Substitutions in a minibinder against a Cys-tRNA deacylase

The target is the Cys-tRNA(Pro)/Cys-tRNA(Cys) deacylase from Bacillales: MMKTNAMRLLEQHQVEYQILTFTYDETDLEAAQAAKEVGLPPSRVFKTLVLNGDKTGIVLASLPADCDLNLKALARASGNKKVELLPVKEIPKVTGYVREGVSPVGMKKNYPFYIDHRVTKEEKVAVSGGKRGVLMMLGSRDLIKITNAVLADLCHTDRTRS

The starting design is an 81-residue minibinder: GRIDETIFVNVYEEKKMEKLVDEAFKLADKLEEESGEPVFFAIKLTMPTKEKPAYQLEIVLDAPKEEEIQKYKDLVKKVLQ

This is the structural model for those sequences.
Amino acid sequence: MMKTNAMRLLEQHQVEYQILTFTYDETDLEAAQAAKEVGLPPSRVFKTLVLNGDKTGIVLASLPADCDLNLKALARASGNKKVELLPVKEIPKVTGYVREGVSPVGMKKNYPFYIDHRVTKEEKVAVSGGKRGVLMMLGSRDLIKITNAVLADLCHTDRTRS
Amino acid sequence: GRIDETIFVNVYEEKKMEKLVDEAFKLADKLEEESGEPVFFAIKLTMPTKEKPAYQLEIVLDAPKEEEIQKYKDLVKKVLQ
């Protein structure tokens, strides 16, 4: 398999990782479906979203596949009044990755990166490998280190969904 | 209004770092429940190196009152004892 920018960056920093591949349906590219296909609990698969903040520009958020992003929480953690998802067509220009292949590792630029604090409860987590149908499993501490991630509470609670 | 503060902490034991992270996020939930106003909170966590063998935590707070900031300082003291 051809190595992605994410894989190359991990190897450059001597970070160990495992490749997990799965068959995907073009009509269901959700991270929770990817977790199911590779046989991992969705709490161990972290999806990465690309957002635009009104004060800071591009902001990245990673969170467990089984939770929804709390936009207000991200805005506050990142020093923005409002954040909104980047339109899908803009993702390649900003990240160097295609839709549903956005890895938090190996992007074109160093964007501010926020990760849900539940990452510290896992020894290893899976993130996109930078290509559709590919995840990388790596140490959670290594992920935090290589991304310079800031820990935040990014997931909706039941009371915030009503 | 609201008060911004950053608390800087060095933690040498991984278990204490994990406990501090866990307790800090739990405290934010508790304070919001008690006061009805959120404590906004993030942690910048820097991993140890051979030159600096501590976990470095920057606890970034935006709280409605000084009292809530002090509760975070007290939490840090308790965990590090």

The site centres on a target strand carrying Val150, Leu151 and Ala152, followed by a loop that begins at Asp153. The surrounding target helices contribute His117, Ile144 and several basic residues: Arg76, Arg118, Lys121, Arg141 and Lys145. The binder meets this surface with its first helix, its second strand and the loops flanking that strand.

Both the structures and the effects on binding are computed, not measured. Each design substitutes binder residues in the baseline, the best design so far, and is compared with it.

1. With Ile43 to Met and Lys44 to Phe, predicted binding is greatly diminished. In the baseline, binder Ile43 hydrogen-bonds backbone to backbone with target Leu151 and packs against it, while its strand neighbour Lys44 only grazes target Asn148 and Val150. The variant cannot be placed reliably on the target, and the effects of the two substitutions cannot be separated.

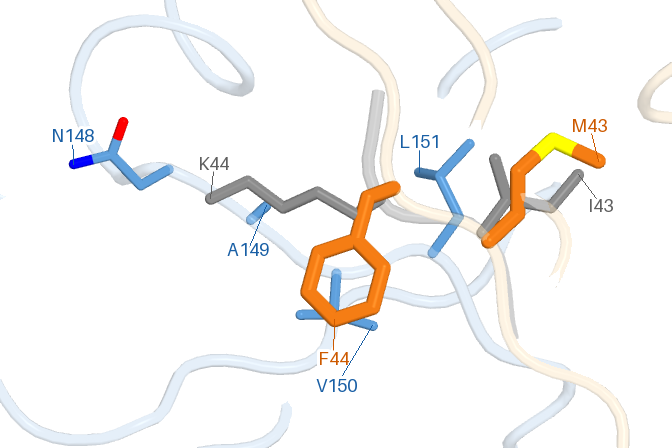
Ile43 to Met and Lys44 to Phe beside target Asn148, Val150 and Leu151, with old side chains gray, new ones orange and target residues blue. These views use one predicted model apiece and draw its polar contacts as dashes; only those that persist from model to model count as bonds in the text.

2. The likely effect of Phe25 to Glu is much weaker predicted binding. From the binder's first helix, the phenyl ring lies against target His117, Leu151, Ala152 and Asp153. Glutamate yields no convincing complex, plausibly because it removes that broad nonpolar contact and brings a negative charge toward the aspartate.

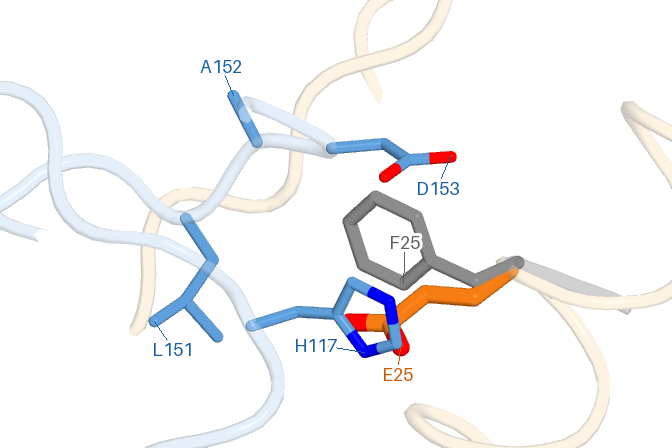
Phe25 to Glu, overlaid on the baseline pose, with target His117, Leu151, Ala152 and Asp153.

3. The prediction for Phe25 to Arg with Leu45 to Met is a large loss of binding. Both original side chains rest on target Leu151, one from the helix and one from the strand. Arginine might in principle pair with target Asp153, but no dependable binding mode emerges. Losing the ring may be explanation enough, though the methionine could contribute.

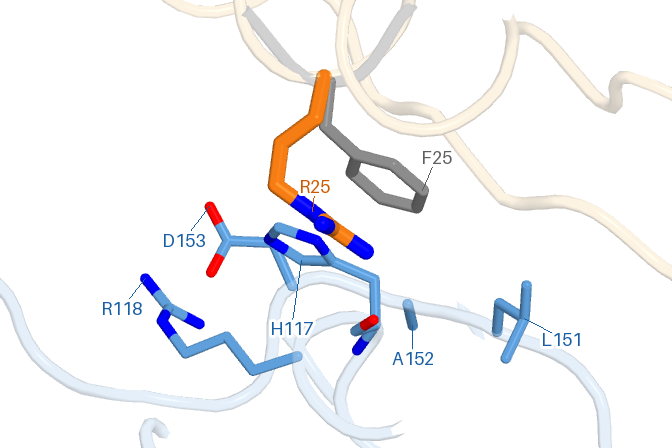
Phe25 to Arg, overlaid on the baseline pose, with target His117, Arg118, Leu151 and Asp153.

4. Grafting Phe25 to Gln onto the baseline is expected to loosen its grip severely. The binder's placement is again uncertain. Since glutamine is neutral, charge alone cannot explain the losses here, and I infer that the patch around target Leu151 and Ala152 needs a large hydrophobic face.

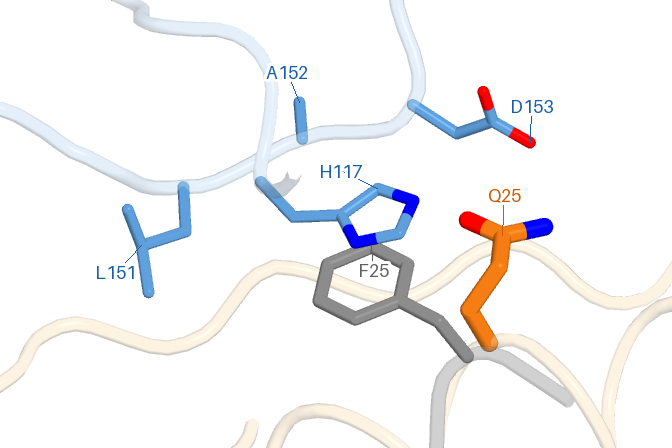
Phe25 to Gln, overlaid on the baseline pose, with target His117, Leu151, Ala152 and Asp153.

5. In the Met47 to Leu mutant, modelled binding is diminished. This methionine, in the loop after the binder's second strand, lies across target Arg141, Ile144 and Lys145. Leucine keeps only the arginine contact. It is comparably hydrophobic but shorter and branched, so reach and flexibility seem to matter.

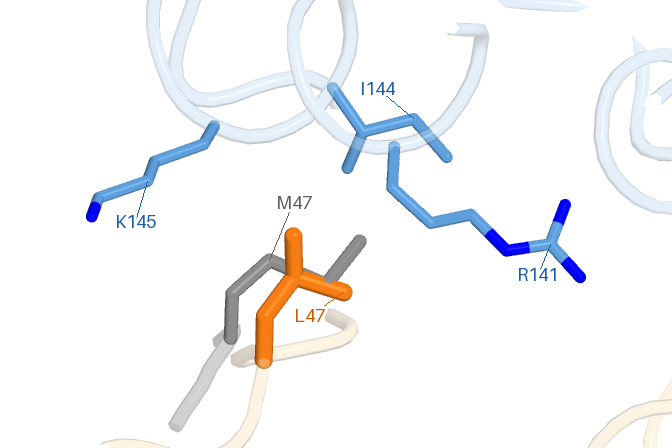
Met47 to Leu, with target Arg141, Ile144 and Lys145.

6. The expected effect of Met47 to Lys is far weaker binding. Lysine has the length that leucine lacks, but it would carry a positive charge in between target Arg141 and Lys145. Repulsion is a reasonable guess, although there is no trustworthy structure to check it against.

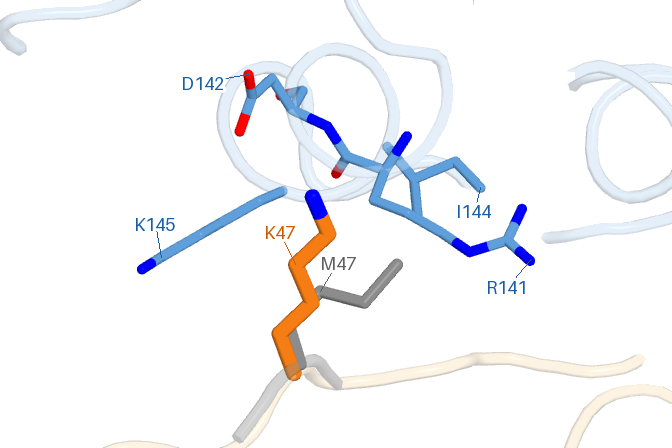
Met47 to Lys, overlaid on the baseline pose, with target Arg141, Ile144 and Lys145.

7. For Ile43 to Tyr, the computed call is essentially no change in binding, so the baseline keeps isoleucine. Tyrosine preserves the backbone hydrogen bond and the packing with target Leu151. Binder Phe40 gains contact with target Ala73, and binder Ala42 with target Ala152, but binder Val21, Phe25 and Leu45 all come off target Leu151. The gains and losses appear to cancel.

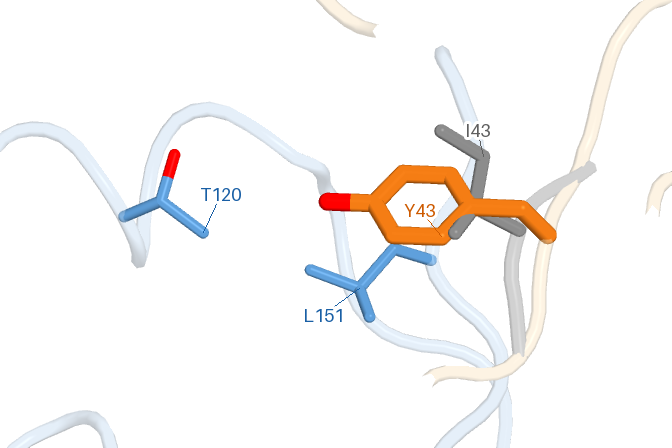
Ile43 to Tyr, with target Thr120 and Leu151.

8. Putting Met47 to Arg into the baseline greatly weakens its predicted hold. Where methionine gave packing on target Ile144 and its basic neighbours, arginine leaves the complex poorly defined. As with lysine, a cation seems ill suited to this already positive patch.

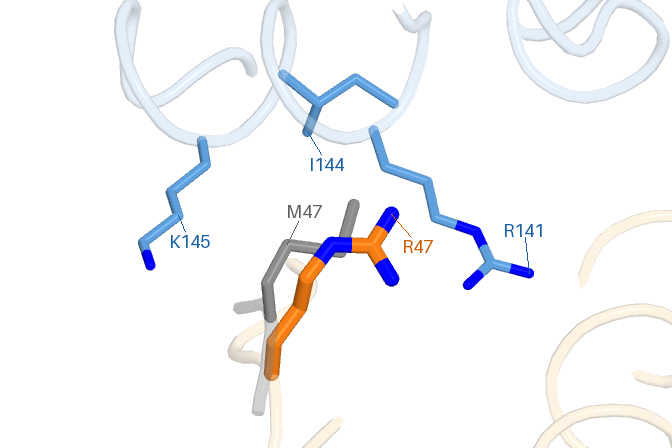
Met47 to Arg, with target Arg141, Ile144 and Lys145.

9. With Glu18 to Val, predicted binding is greatly enhanced, and this design becomes the baseline. The glutamate, on the binder's first helix, forms a salt bridge with target Arg141, whereas valine only brushes that residue and target Thr120. One turn along, binder Asp22 gains packing against target Lys121. Perhaps the smaller side chain lets the helix settle better, but the contacts do not fully explain so large a gain.

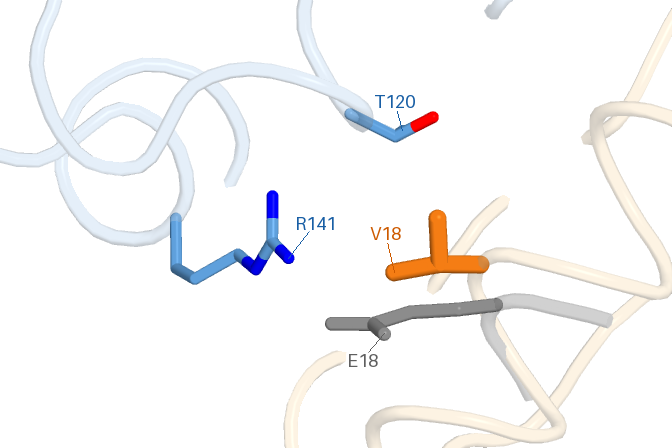
Glu18 to Val, with target Thr120 and Arg141.

10. Phe40 to Trp together with Met47 to Glu is predicted to make binding much weaker. In the loop before the binder's second strand, tryptophan keeps contact with target Arg76 and trades target Ala77 for Ala73. Glutamate retains target Arg141 but loses Ile144 and Lys145, while binder Glu14 gains packing on that arginine. Lost hydrophobic contact is a plausible cause, though either substitution could be costly.

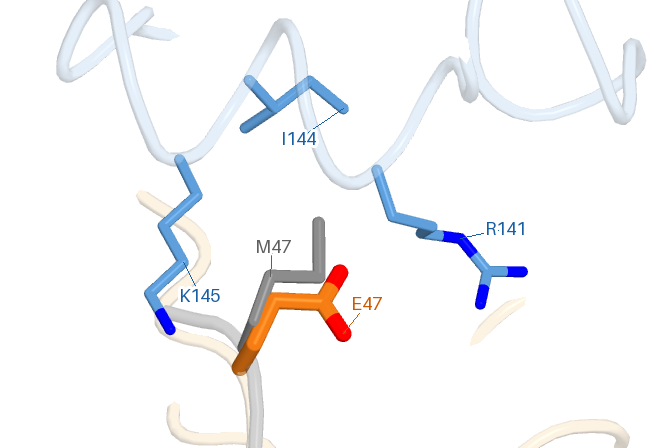
Met47 to Glu, with target Arg141, Ile144 and Lys145.

11. The computed call for Phe40 to Leu is a gain in binding, and the substitution is carried forward. Phenylalanine sits against target Arg76 and Ala77, while leucine makes no persistent contact with the target. Instead, the adjacent binder residue, Phe41, now meets that arginine. The benefit may therefore be indirect, coming from a local rearrangement.

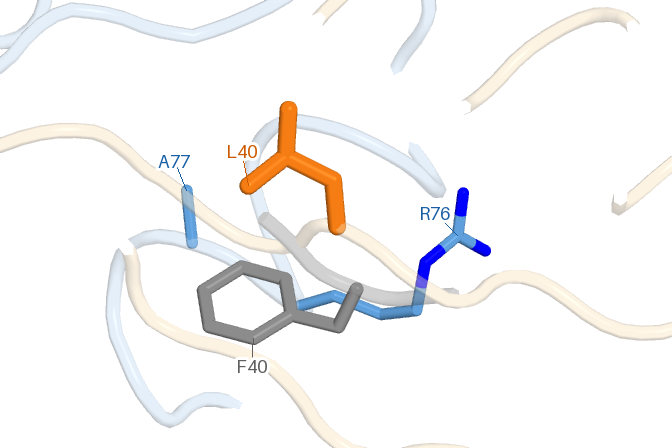
Phe40 to Leu, with target Arg76 and Ala77.

12. Introducing Val21 to Pro sharply loosens the baseline's modelled grip. The valine packs against target Leu151 from within the binder's first helix, and with proline no reliable arrangement is found. Proline lacks the amide hydrogen needed for helical hydrogen bonding, so it probably distorts the segment that also presents binder Phe25.

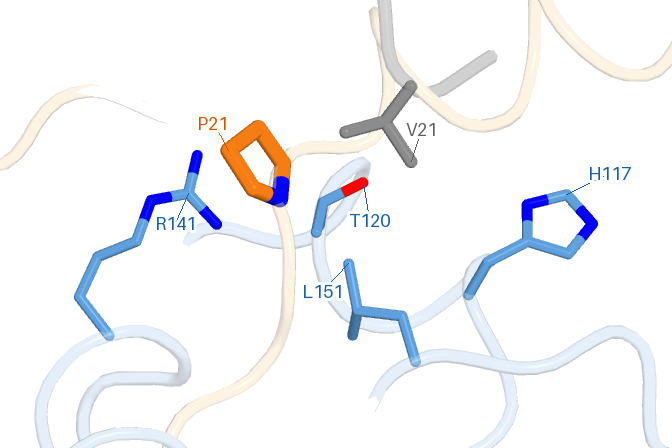
Val21 to Pro, overlaid on the baseline pose, with target His117, Thr120, Arg141 and Leu151.

13. The Met47 to Asp mutant shows diminished predicted binding. Aspartate makes a salt bridge with target Lys145, and binder Lys44 picks up contact with target Val150, but the methionine's packing across target Arg141, Ile144 and Lys145 is gone. Complementary charge apparently does not repay the loss of nonpolar contact.

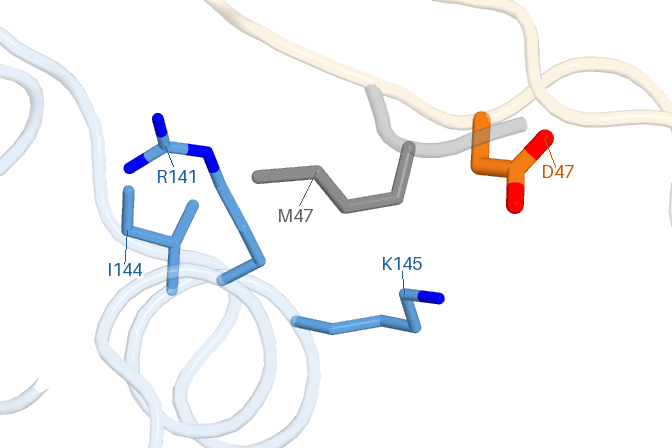
Met47 to Asp, with target Arg141, Ile144 and Lys145.

14. The expected result of Asp29 to Ser with Met47 to Glu is weaker binding. On the binder's helix, serine removes a negative charge close to target Asp153 and hardly touches that residue. Glutamate lies along target Arg141 and Lys145 but misses Ile144. Given the other results at position 47, I suspect this outweighs any relief from repulsion.

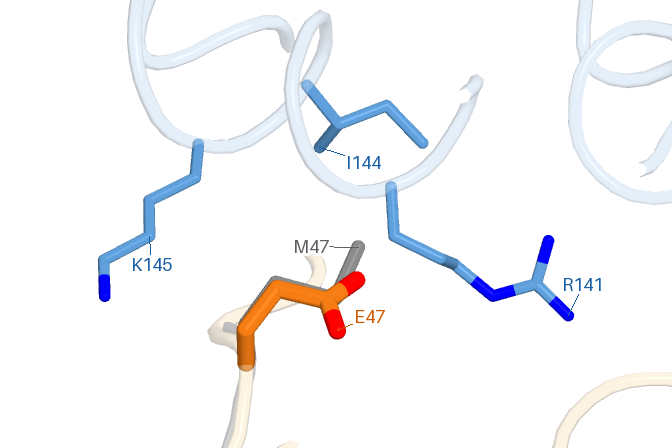
Met47 to Glu, with target Arg141, Ile144 and Lys145.

15. For Phe25 to Asn with Glu32 to Lys, the prediction is a large loss of binding. The pair removes both the aromatic packing around target Leu151 and a salt bridge from the binder's helix to target Arg159, and no credible docking remains. This fits the other polar replacements of binder Phe25, although the charge reversal may add to the damage.

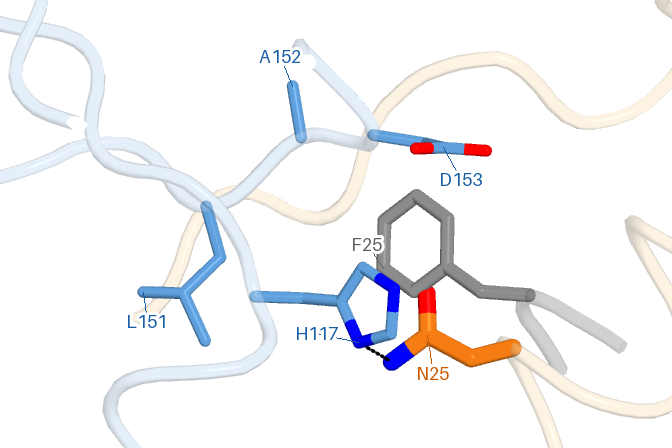
Phe25 to Asn, with target His117, Leu151, Ala152 and Asp153.

16. Grafting Asp29 to Arg and Phe41 to Asp onto the baseline improves its predicted grip, and both are kept. Arginine replaces the like-charge approach to target Asp153 with a salt bridge, hydrogen-bonds to the backbone of target Cys155 and packs against target Thr157, though it also nears the positive target Arg118. On the binder's strand, Asp41 touches target Arg76 as the phenylalanine did. The new contacts come from the arginine, but neither substitution is tested alone, so the gain belongs to the pair.

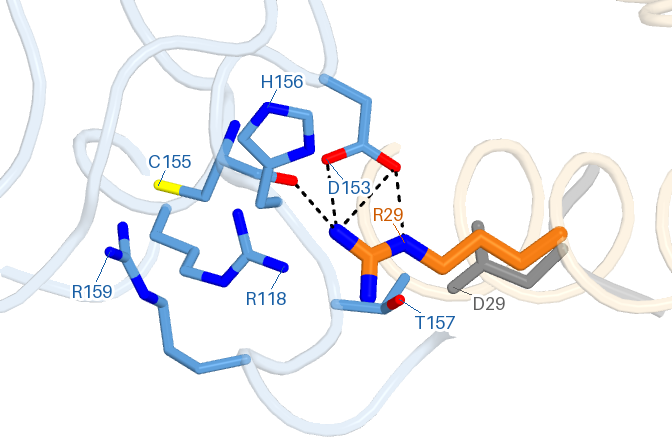
Asp29 to Arg, with target Arg118, Asp153, Cys155 and Thr157.

17. With Asp22 to Asn and Ile43 to Phe, computed binding is diminished. Asparagine still lies against target Lys121, but the salt bridge becomes a hydrogen bond. Phenylalanine keeps the backbone bond and packing with target Leu151, while binder Asp41 loses target Arg76. The missing charge, the added bulk or both could be responsible.

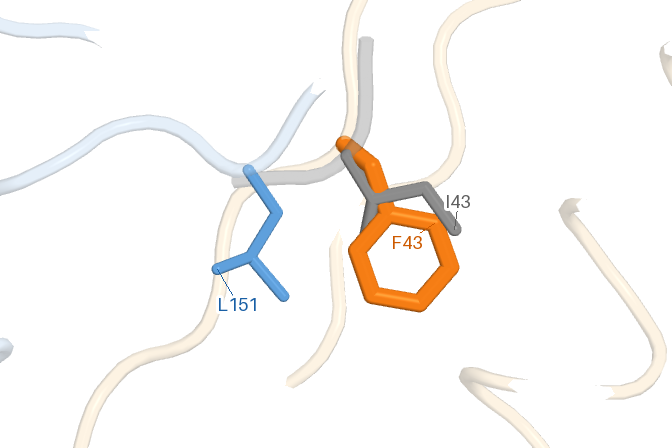
Ile43 to Phe, with target Leu151.

18. The predicted effect of Asp22 to Gly with Leu45 to Arg is far weaker binding. Glycine gives up the interaction with target Lys121 and may destabilize the binder's helix. Arginine exchanges leucine's packing on target Leu151 for glancing contacts with it and with target Thr120, Arg141 and Ile144. Binder Met47 also slips off that isoleucine, so both polar and hydrophobic contacts seem to suffer.

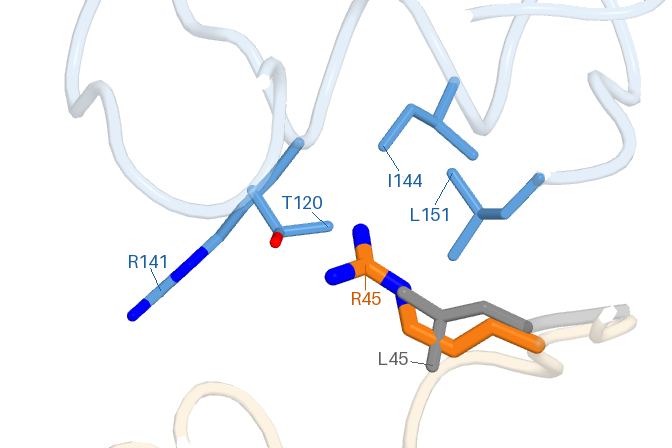
Leu45 to Arg, with target Thr120, Arg141, Ile144 and Leu151.

The best overall is design 16, which carries Glu18 to Val, Asp29 to Arg, Phe40 to Leu and Phe41 to Asp. Its interface is modelled with confidence, and it is predicted to bind far better than the start.

Its sequence is: GRIDETIFVNVYEEKKMVKLVDEAFKLARKLEEESGEPVLDAIKLTMPTKEKPAYQLEIVLDAPKEEEIQKYKDLVKKVLQ

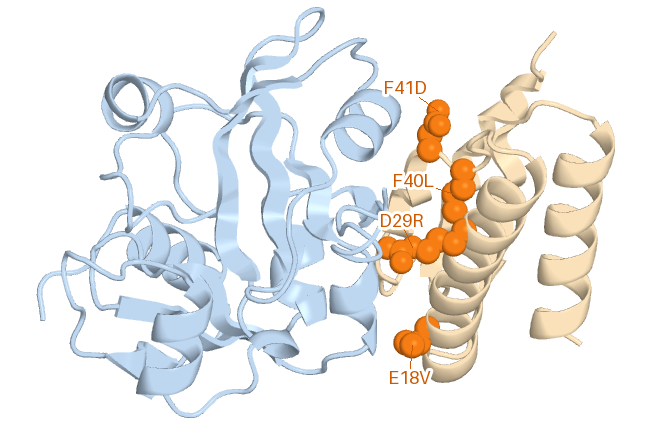
The final complex, with the target pale blue, the binder pale orange and the side chains that differ from the start as orange spheres.

The predictions favor a hydrophobic centre around target Leu151, built from binder Val21, Phe25, Ile43 and Leu45, with a backbone hydrogen bond from position 43. That position tolerates tyrosine, whereas every polar replacement tried for Phe25 fares far worse. At binder position 47 they favor methionine, whose long, uncharged side chain reaches target Ile144.

Around this centre, the favored design pairs binder Glu14 with target Arg141, binder Asp22 with target Lys121, and binder Arg29, introduced together with Asp41, with target Asp153. More contact is not always better: valine is preferred to a salt-bridging glutamate at binder position 18, and leucine to phenylalanine at 40. The predictions argue against proline at 21, polar residues at 25, either charge at 47 and, on the weaker evidence of paired substitutions, removing the acid at 22 or placing arginine at 45.